# Mutating a nanobody against a Paenibacillus phosphopantetheine-binding protein

The site on this phosphopantetheine-binding protein from Paenibacillus posed a problem of mixed chemistry. Its largely helical surface placed leucines and valines beside glutamates and a lysine, so a binder had to cover greasy side chains without stranding charges away from water.

Target sequence: MSETKQRLLNLLQENNLIKESDIPSIDEKGLTTLGINSLTFVKIIVLIEEEFNIVFEDMELNFELFSSLEEIVTMIERKL

Starting nanobody: QVQLQESGGGLVQAGGSLRLSCAASGNIDNILYRGWYRQAPGKEREFVASIIKRDRTYYADSVKGRFTISRDNAKNTVYLQMNSLKPEDTAVYYCAVGVRRAGLPYRTEDYWGQGTQVTVSS

Structure prediction before any mutation:
């Protein structure tokens, strides 16, 4: 597991957005299968931007971002 | 502790406009994001709009082009200008802020207002 992926999962756990028991489902199906929804979408984006000191562009911000954990990690790494 | 007070809700005909306000008080120095959410009867609360540092804004697709979030830092107030209102916009609107908690990774504590009713009649 990459350092970026570990930091992302820890960030989400520390903010009560996921539980450790959810991680196998997140790896397989992304975040959308856990009831993470429009209510939490922007919170997660802001937390990522603050943790990694990056900025997402408007075209990158869509709900499909949450369908693949690896896509989120890849997007973060491209901006580091 | 942060206290939030919403105002500006009410009854309006379809096509009309309303401006919601949310004044923040208390320990407001560490607010990372401010936003508006809404909940219609029998439905889950959903995101509407948010404003973060550098005045960057985010909107739900259902409100883009019709709603505008803004803030007045001198008054510690965030606004939601709602134009071209539709019956589907009928909901209780909640102001929320995320406040940084000490530590790494970044953590937030969320504070919510009591809500203001917006009713859009046809």
């Amino acid at each position: 597991m990459s350092e970026t992926k570990q930091r992302l999962l820890n960030l989400l756990q520390e903010n009560n957005l996921i539980k450790e028991s959810d991680i196998p489902s997140i790896d397989e199906k992304g975040l959308t299968t856990l009831g993470i929804n429009s209510l939490t979408f922007v919170k997660i984006i802001v937390l990522i931007e603050e943790e990694f000191n990056i900025v997402f562009e408007d075209m990158e911000l869509n709900f499909e971002l949450f369908s693949s954990l690896e896509e989120i990690v890849t997007m973060i790494e491209r901006k580091l | 502790q942060v206290q939030l007070q919403e105002s500006g809700g009410g009854l309006v005909q379809a096509g009309g406009s309303l401006r919601l306000s949310c004044a923040a008080s208390g320990n407001i120095d560490n607010i990372l994001y401010r936003g508006w959410y809404r909940q219609a009867p029998g439905k889950e609360r959903e995101f509407v709009a948010s404003i973060i540092k550098r005045d960057r804004t985010y909107y739900a697709d259902s409100v883009k082009g019709r709603f505008t979030i803004s803030r007045d830092n001198a008054k510690n107030t965030v606004y939601l200008q709602m134009n071209s209102l539709k019956p589907e916009d009928t909901a209780v609107y909640y102001c929320a802020v995320g406040v940084r908690r000490a530590g790494l990774p970044y953590r937030t504590e969320d504070y919510w207002g009591q809500g203001t009713q917006v009713t859009v009649s046809s």

Every structure and every verdict on binding here came from computation, with nothing measured. Numbering runs sequentially along each chain rather than by an antibody scheme, and residues belong to the nanobody unless marked as the target's. Each mutant was made from, and compared with, the best design so far, called the reference.

## Tyrosine in place of Leu32

Tyrosine in place of Leu32 gave a large predicted loss. This CDR1 leucine had only grazed target Glu50. The ring may have been too bulky, but the mutant could not be placed reliably, leaving the cause uncertain.

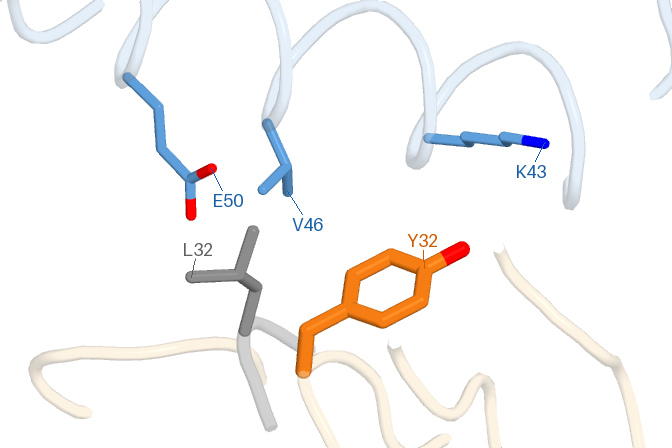
Tyrosine (orange) in place of Leu32 (gray), with target Lys43, Val46 and Glu50 (blue). Throughout, dashed lines are the polar contacts of just the one model drawn; the description keeps to bonds found in a majority of the models.

## Asparagine in place of Tyr58, leucine in place of Pro105

This pair underperformed badly in silico. Tyr58 in CDR2 had covered target Val42 and Leu61, while Pro105 in CDR3 lay against target Asn10, Leu11 and Glu14. No trustworthy complex emerged, and neither mutation could be blamed alone.

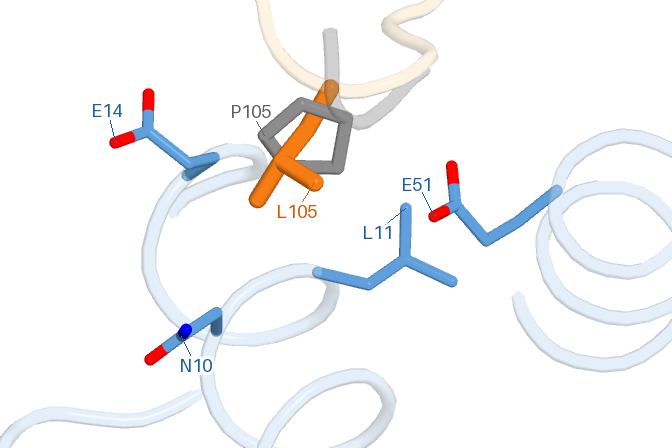
Leucine in place of Pro105, with target Asn10, Leu11, Glu14 and Glu51.

## Histidine in place of Tyr33, threonine in place of Arg56

Predicted binding was weaker with these two mutations. Tyr33 in CDR1 had rested on target Lys43 and Val46. Arg56 in CDR2 had formed a salt bridge with target Glu49 and a hydrogen bond to the backbone of target Phe56. Threonine lacks arginine's charge and reach, although the mutant's position was too uncertain to show what survived.

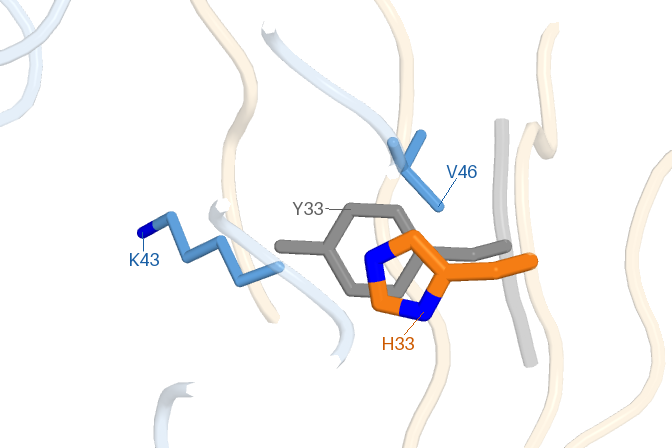
Histidine in place of Tyr33, with target Lys43 and Val46.

## Isoleucine in place of Thr108

Isoleucine in place of Thr108 produced a large predicted gain, and this mutant became the reference. The CDR3 threonine had made only a backbone hydrogen bond to target Asn15. Isoleucine kept it, added another to target Lys43, and nestled against target Lys43, Val46 and Leu47. Covering this nonpolar patch probably outweighed the loss of Arg107's contact with target Glu14.

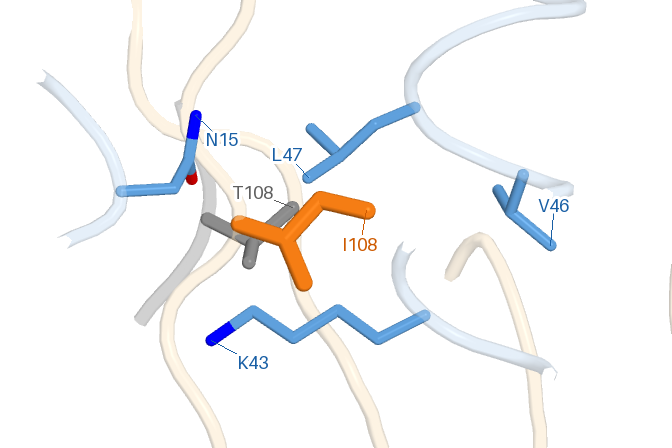
Isoleucine in place of Thr108, with target Asn15, Lys43, Val46 and Leu47.

## Glutamate in place of Asp110

Lengthening this CDR3 acid was predicted to be neutral. Aspartate had formed a salt bridge with target Lys43, which glutamate scarcely reached, while Arg107 regained target Glu14. Either the bridge mattered little or the recovered contact compensated.

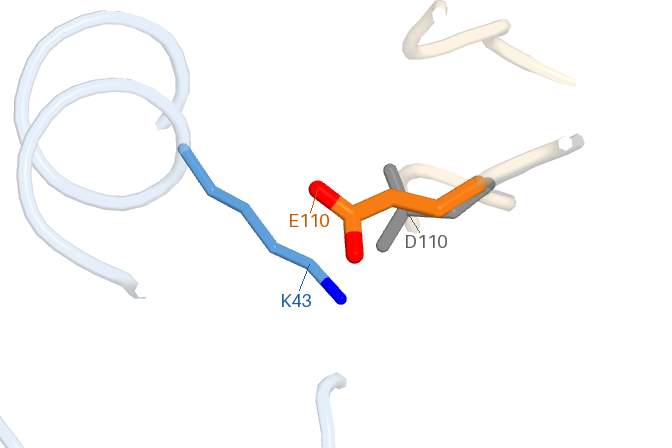
Glutamate in place of Asp110, with target Lys43.

## Asparagine in place of Ser50

Asparagine in place of Ser50 left predicted binding essentially unchanged. Both residues at this CDR2 position sat against target Val42, whose hydrocarbon side chain offered the amide no hydrogen-bonding partner.

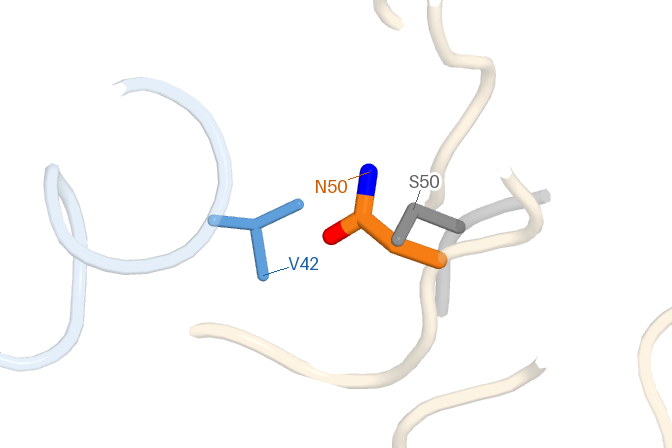
Asparagine in place of Ser50, with target Val42.

## Serine in place of Leu32

The serine mutant roughly matched the reference in silico. Leu32 now touched target Val46 and Glu50, whereas serine merely brushed that valine, suggesting that leucine's packing contributed little.

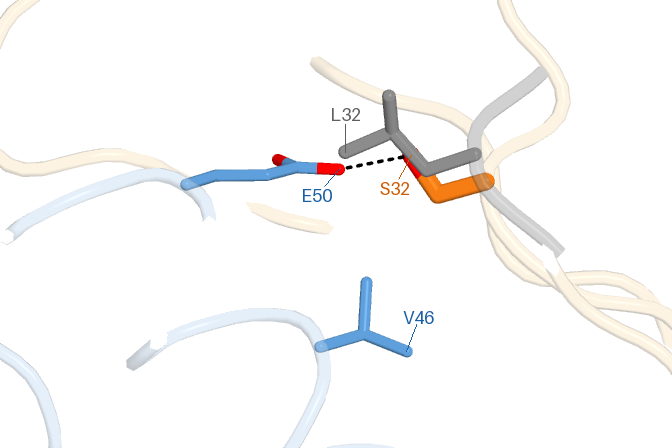
Serine in place of Leu32, with target Val46 and Glu50.

## Isoleucine in place of Ser50, lysine in place of Tyr106

Together these mutations were predicted to be deleterious. Position 50 stayed against target Val42. In CDR3, lysine gave up tyrosine's contact with target Glu50 but reached target Leu11 and Glu14 and formed a salt bridge with target Glu51. Despite further gains elsewhere, Leu32 and Ile52 lost target Val46, and Tyr33 lost target Lys43. That looser central packing may explain the result, and either mutation could have caused it.

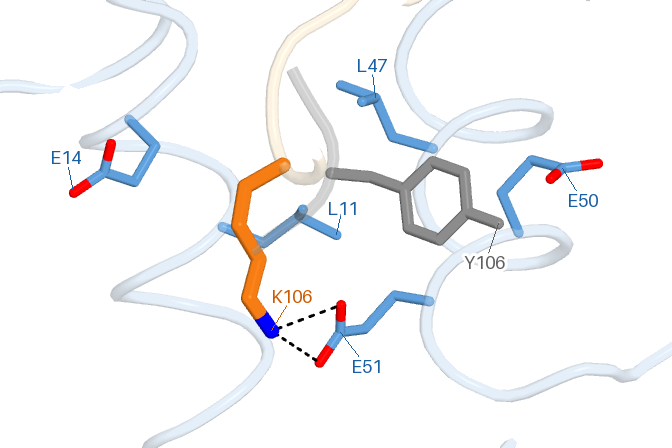
Lysine in place of Tyr106, with target Leu11, Glu14, Glu50 and Glu51.

## Alanine in place of Ser50, lysine in place of Arg107

This combination brought neither a predicted gain nor a loss. Alanine still touched target Val42, while CDR3 position 107 switched from target Asn15 to Glu14. Tyr106 took over Pro105's contacts with target Leu11 and Glu14 and left target Glu50, which paired with Arg100. The exchanges apparently balanced out.

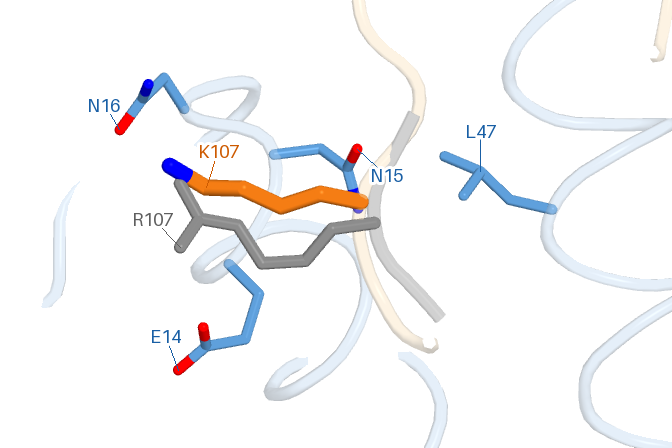
Lysine in place of Arg107, with target Glu14, Asn15, Asn16 and Leu47.

## Isoleucine in place of Tyr58

With isoleucine in place of Tyr58, predicted binding was stronger, and the mutation joined Ile108 in the reference. Tyrosine had spanned target Val42 and Leu61. Isoleucine touched only the leucine, which Arg56 now reached too. The smaller hydrophobic side chain perhaps let CDR2 settle better against that target loop.

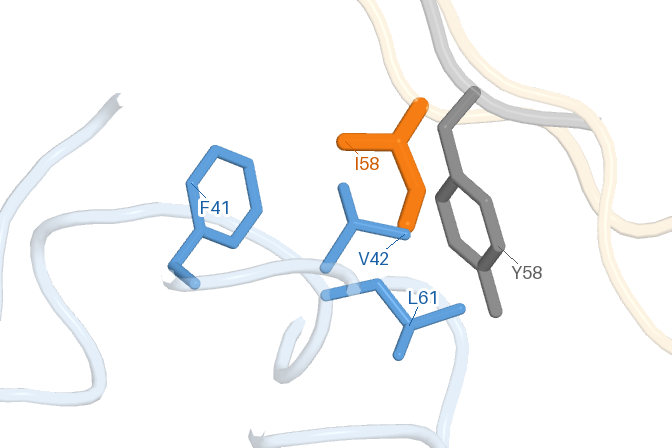
Isoleucine in place of Tyr58, with target Phe41, Val42 and Leu61.

## Arginine in place of Ile52, asparagine in place of Arg56

This CDR2 double mutant underperformed in silico. Arg52 kept isoleucine's contact with target Val46 and inherited Arg56's bonds to target Glu49 and Phe56. Asn56, however, only skimmed target Val55 and no longer met target Leu61. Relocating the polar bonds apparently could not make up for the original packing.

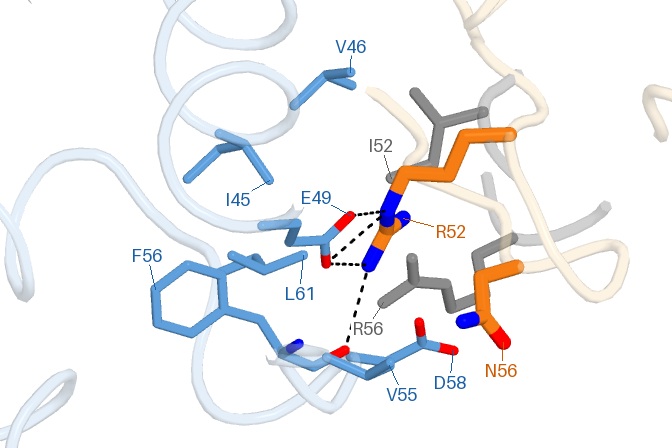
Arginine in place of Ile52 and asparagine in place of Arg56, with target Val46, Glu49, Val55, Phe56 and Leu61.

## Phenylalanine in place of Asp110

Phenylalanine in place of Asp110 was predicted to be strongly deleterious. The ring lay against target Lys43 without a salt bridge. Leu32 and Lys53 gained contacts, but Leu32, Tyr33 and Ser50 lost target Val46, Lys43 and Val42, respectively. Since glutamate had surrendered the bridge harmlessly, disruptive bulk or the missing negative charge seemed the likelier cause.

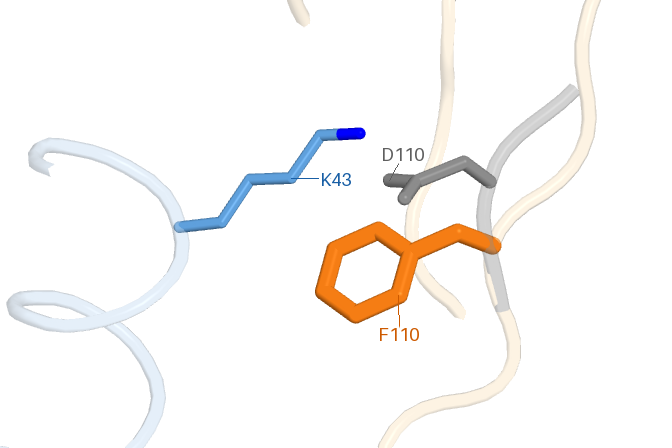
Phenylalanine in place of Asp110, with target Lys43.

## Valine in place of Leu32, tyrosine in place of Ile108

A large predicted loss followed these mutations. Valine retreated from target Val46, while tyrosine covered the same patch as Ile108 but lost the backbone hydrogen bond to target Lys43. Ser50 and Arg56 also shed packing contacts. Serine's tolerance at position 32 made tyrosine the likelier culprit, though it was never tested alone.

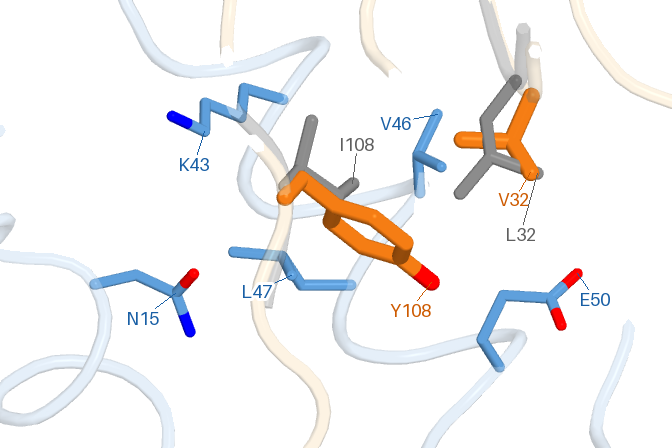
Tyrosine in place of Ile108 and valine in place of Leu32, with target Asn15, Lys43, Val46 and Leu47.

## Tryptophan in place of Tyr106, glutamate in place of Asp110

This pair was predicted to be neutral. Tryptophan kept the backbone hydrogen bond to target Asn15 but traded target Glu50 and Glu51 for Glu14. Glutamate again lost the bridge to target Lys43, possibly offset by a new one between Arg100 and target Glu50.

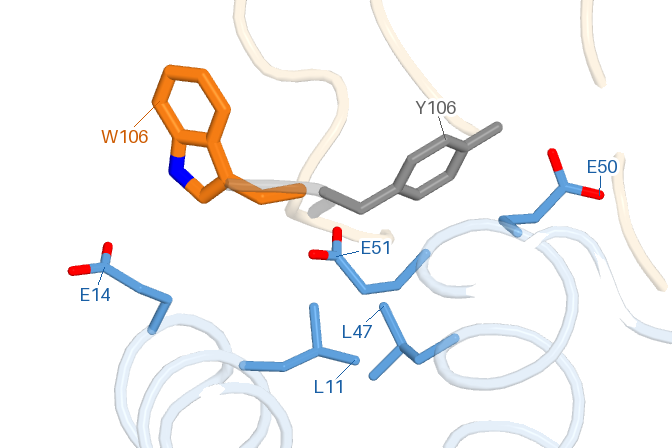
Tryptophan in place of Tyr106, with target Leu11, Glu14, Glu50 and Glu51.

## Phenylalanine in place of Leu32

Phenylalanine in place of Leu32 weakened predicted binding. It retained target Val46 and added target Glu50, so the contacts did not explain the loss. Together with the earlier tyrosine, it suggested that aromatic rings fitted poorly here.

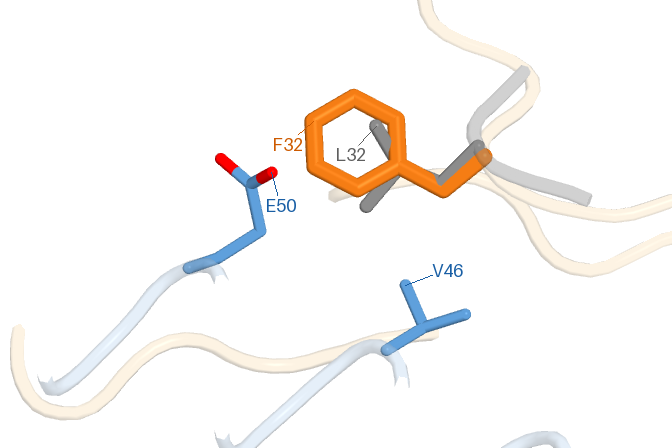
Phenylalanine in place of Leu32, with target Val46 and Glu50.

## Tyrosine in place of Arg54, proline in place of Tyr106

This mutant outperformed the reference in silico and replaced it. In CDR2, tyrosine lay against target Val55 as arginine had, perhaps a better match for that nonpolar neighbor. Proline preserved Tyr106's contacts, added target Leu11 and may have stiffened CDR3. Target Glu50 also gained packing from Leu32 and a salt bridge from Arg100. Neither mutation could be credited separately.

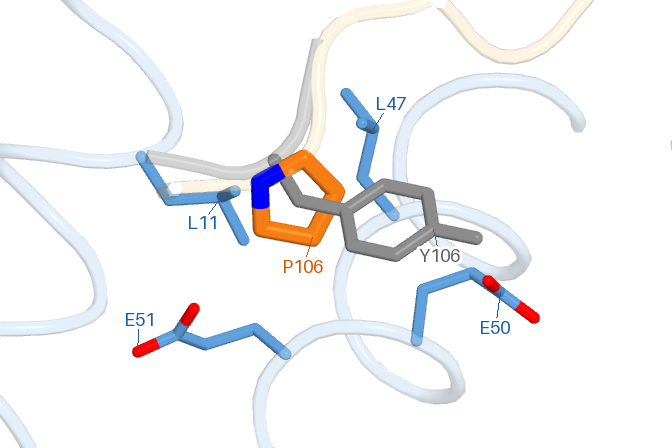
Proline in place of Tyr106, with target Leu11, Leu47, Glu50 and Glu51.

## The resulting design and the target's preferences

The best design carried Tyr54, Ile58, Pro106 and Ile108. Its interface was confidently modelled, and its predicted binding was far stronger than the starting nanobody's.

Final sequence: QVQLQESGGGLVQAGGSLRLSCAASGNIDNILYRGWYRQAPGKEREFVASIIKYDRTIYADSVKGRFTISRDNAKNTVYLQMNSLKPEDTAVYYCAVGVRRAGLPPRIEDYWGQGTQVTVSS

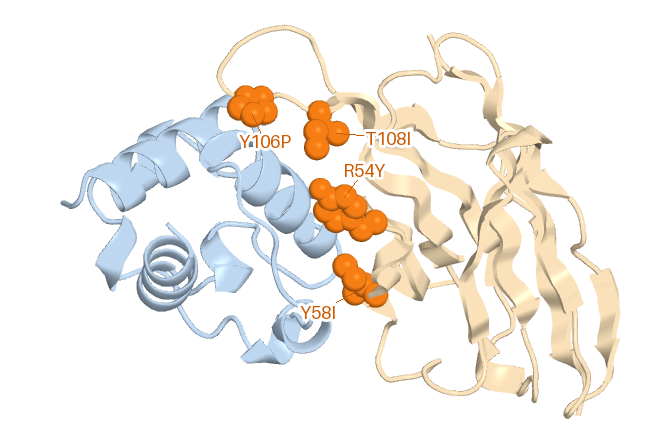
The final complex, with the target pale blue, the nanobody pale orange and the mutated side chains as orange spheres.

The predictions most clearly favored a branched aliphatic side chain at 108, covering target Lys43, Val46 and Leu47, followed by isoleucine at 58 against target Leu61. Tyr54 and Pro106 were favored as a pair. Around them, the best model kept Tyr33, Tyr37, Phe47 and Ile52 over the target's hydrophobic Leu39, Val42 and Val46. Arg56, Arg100 and Asp110 supplied opposite charges for target Glu49, Glu50 and Lys43, respectively.

The predictions tolerated serine, alanine or asparagine at 50, leucine or serine at 32, and either acid at 110. They disfavored aromatic rings at 32, 110 and probably 108, as well as the paired mutations that removed Arg56. Extra contacts at the rim brought no predicted gain when packing around target Lys43 and Val46 came loose.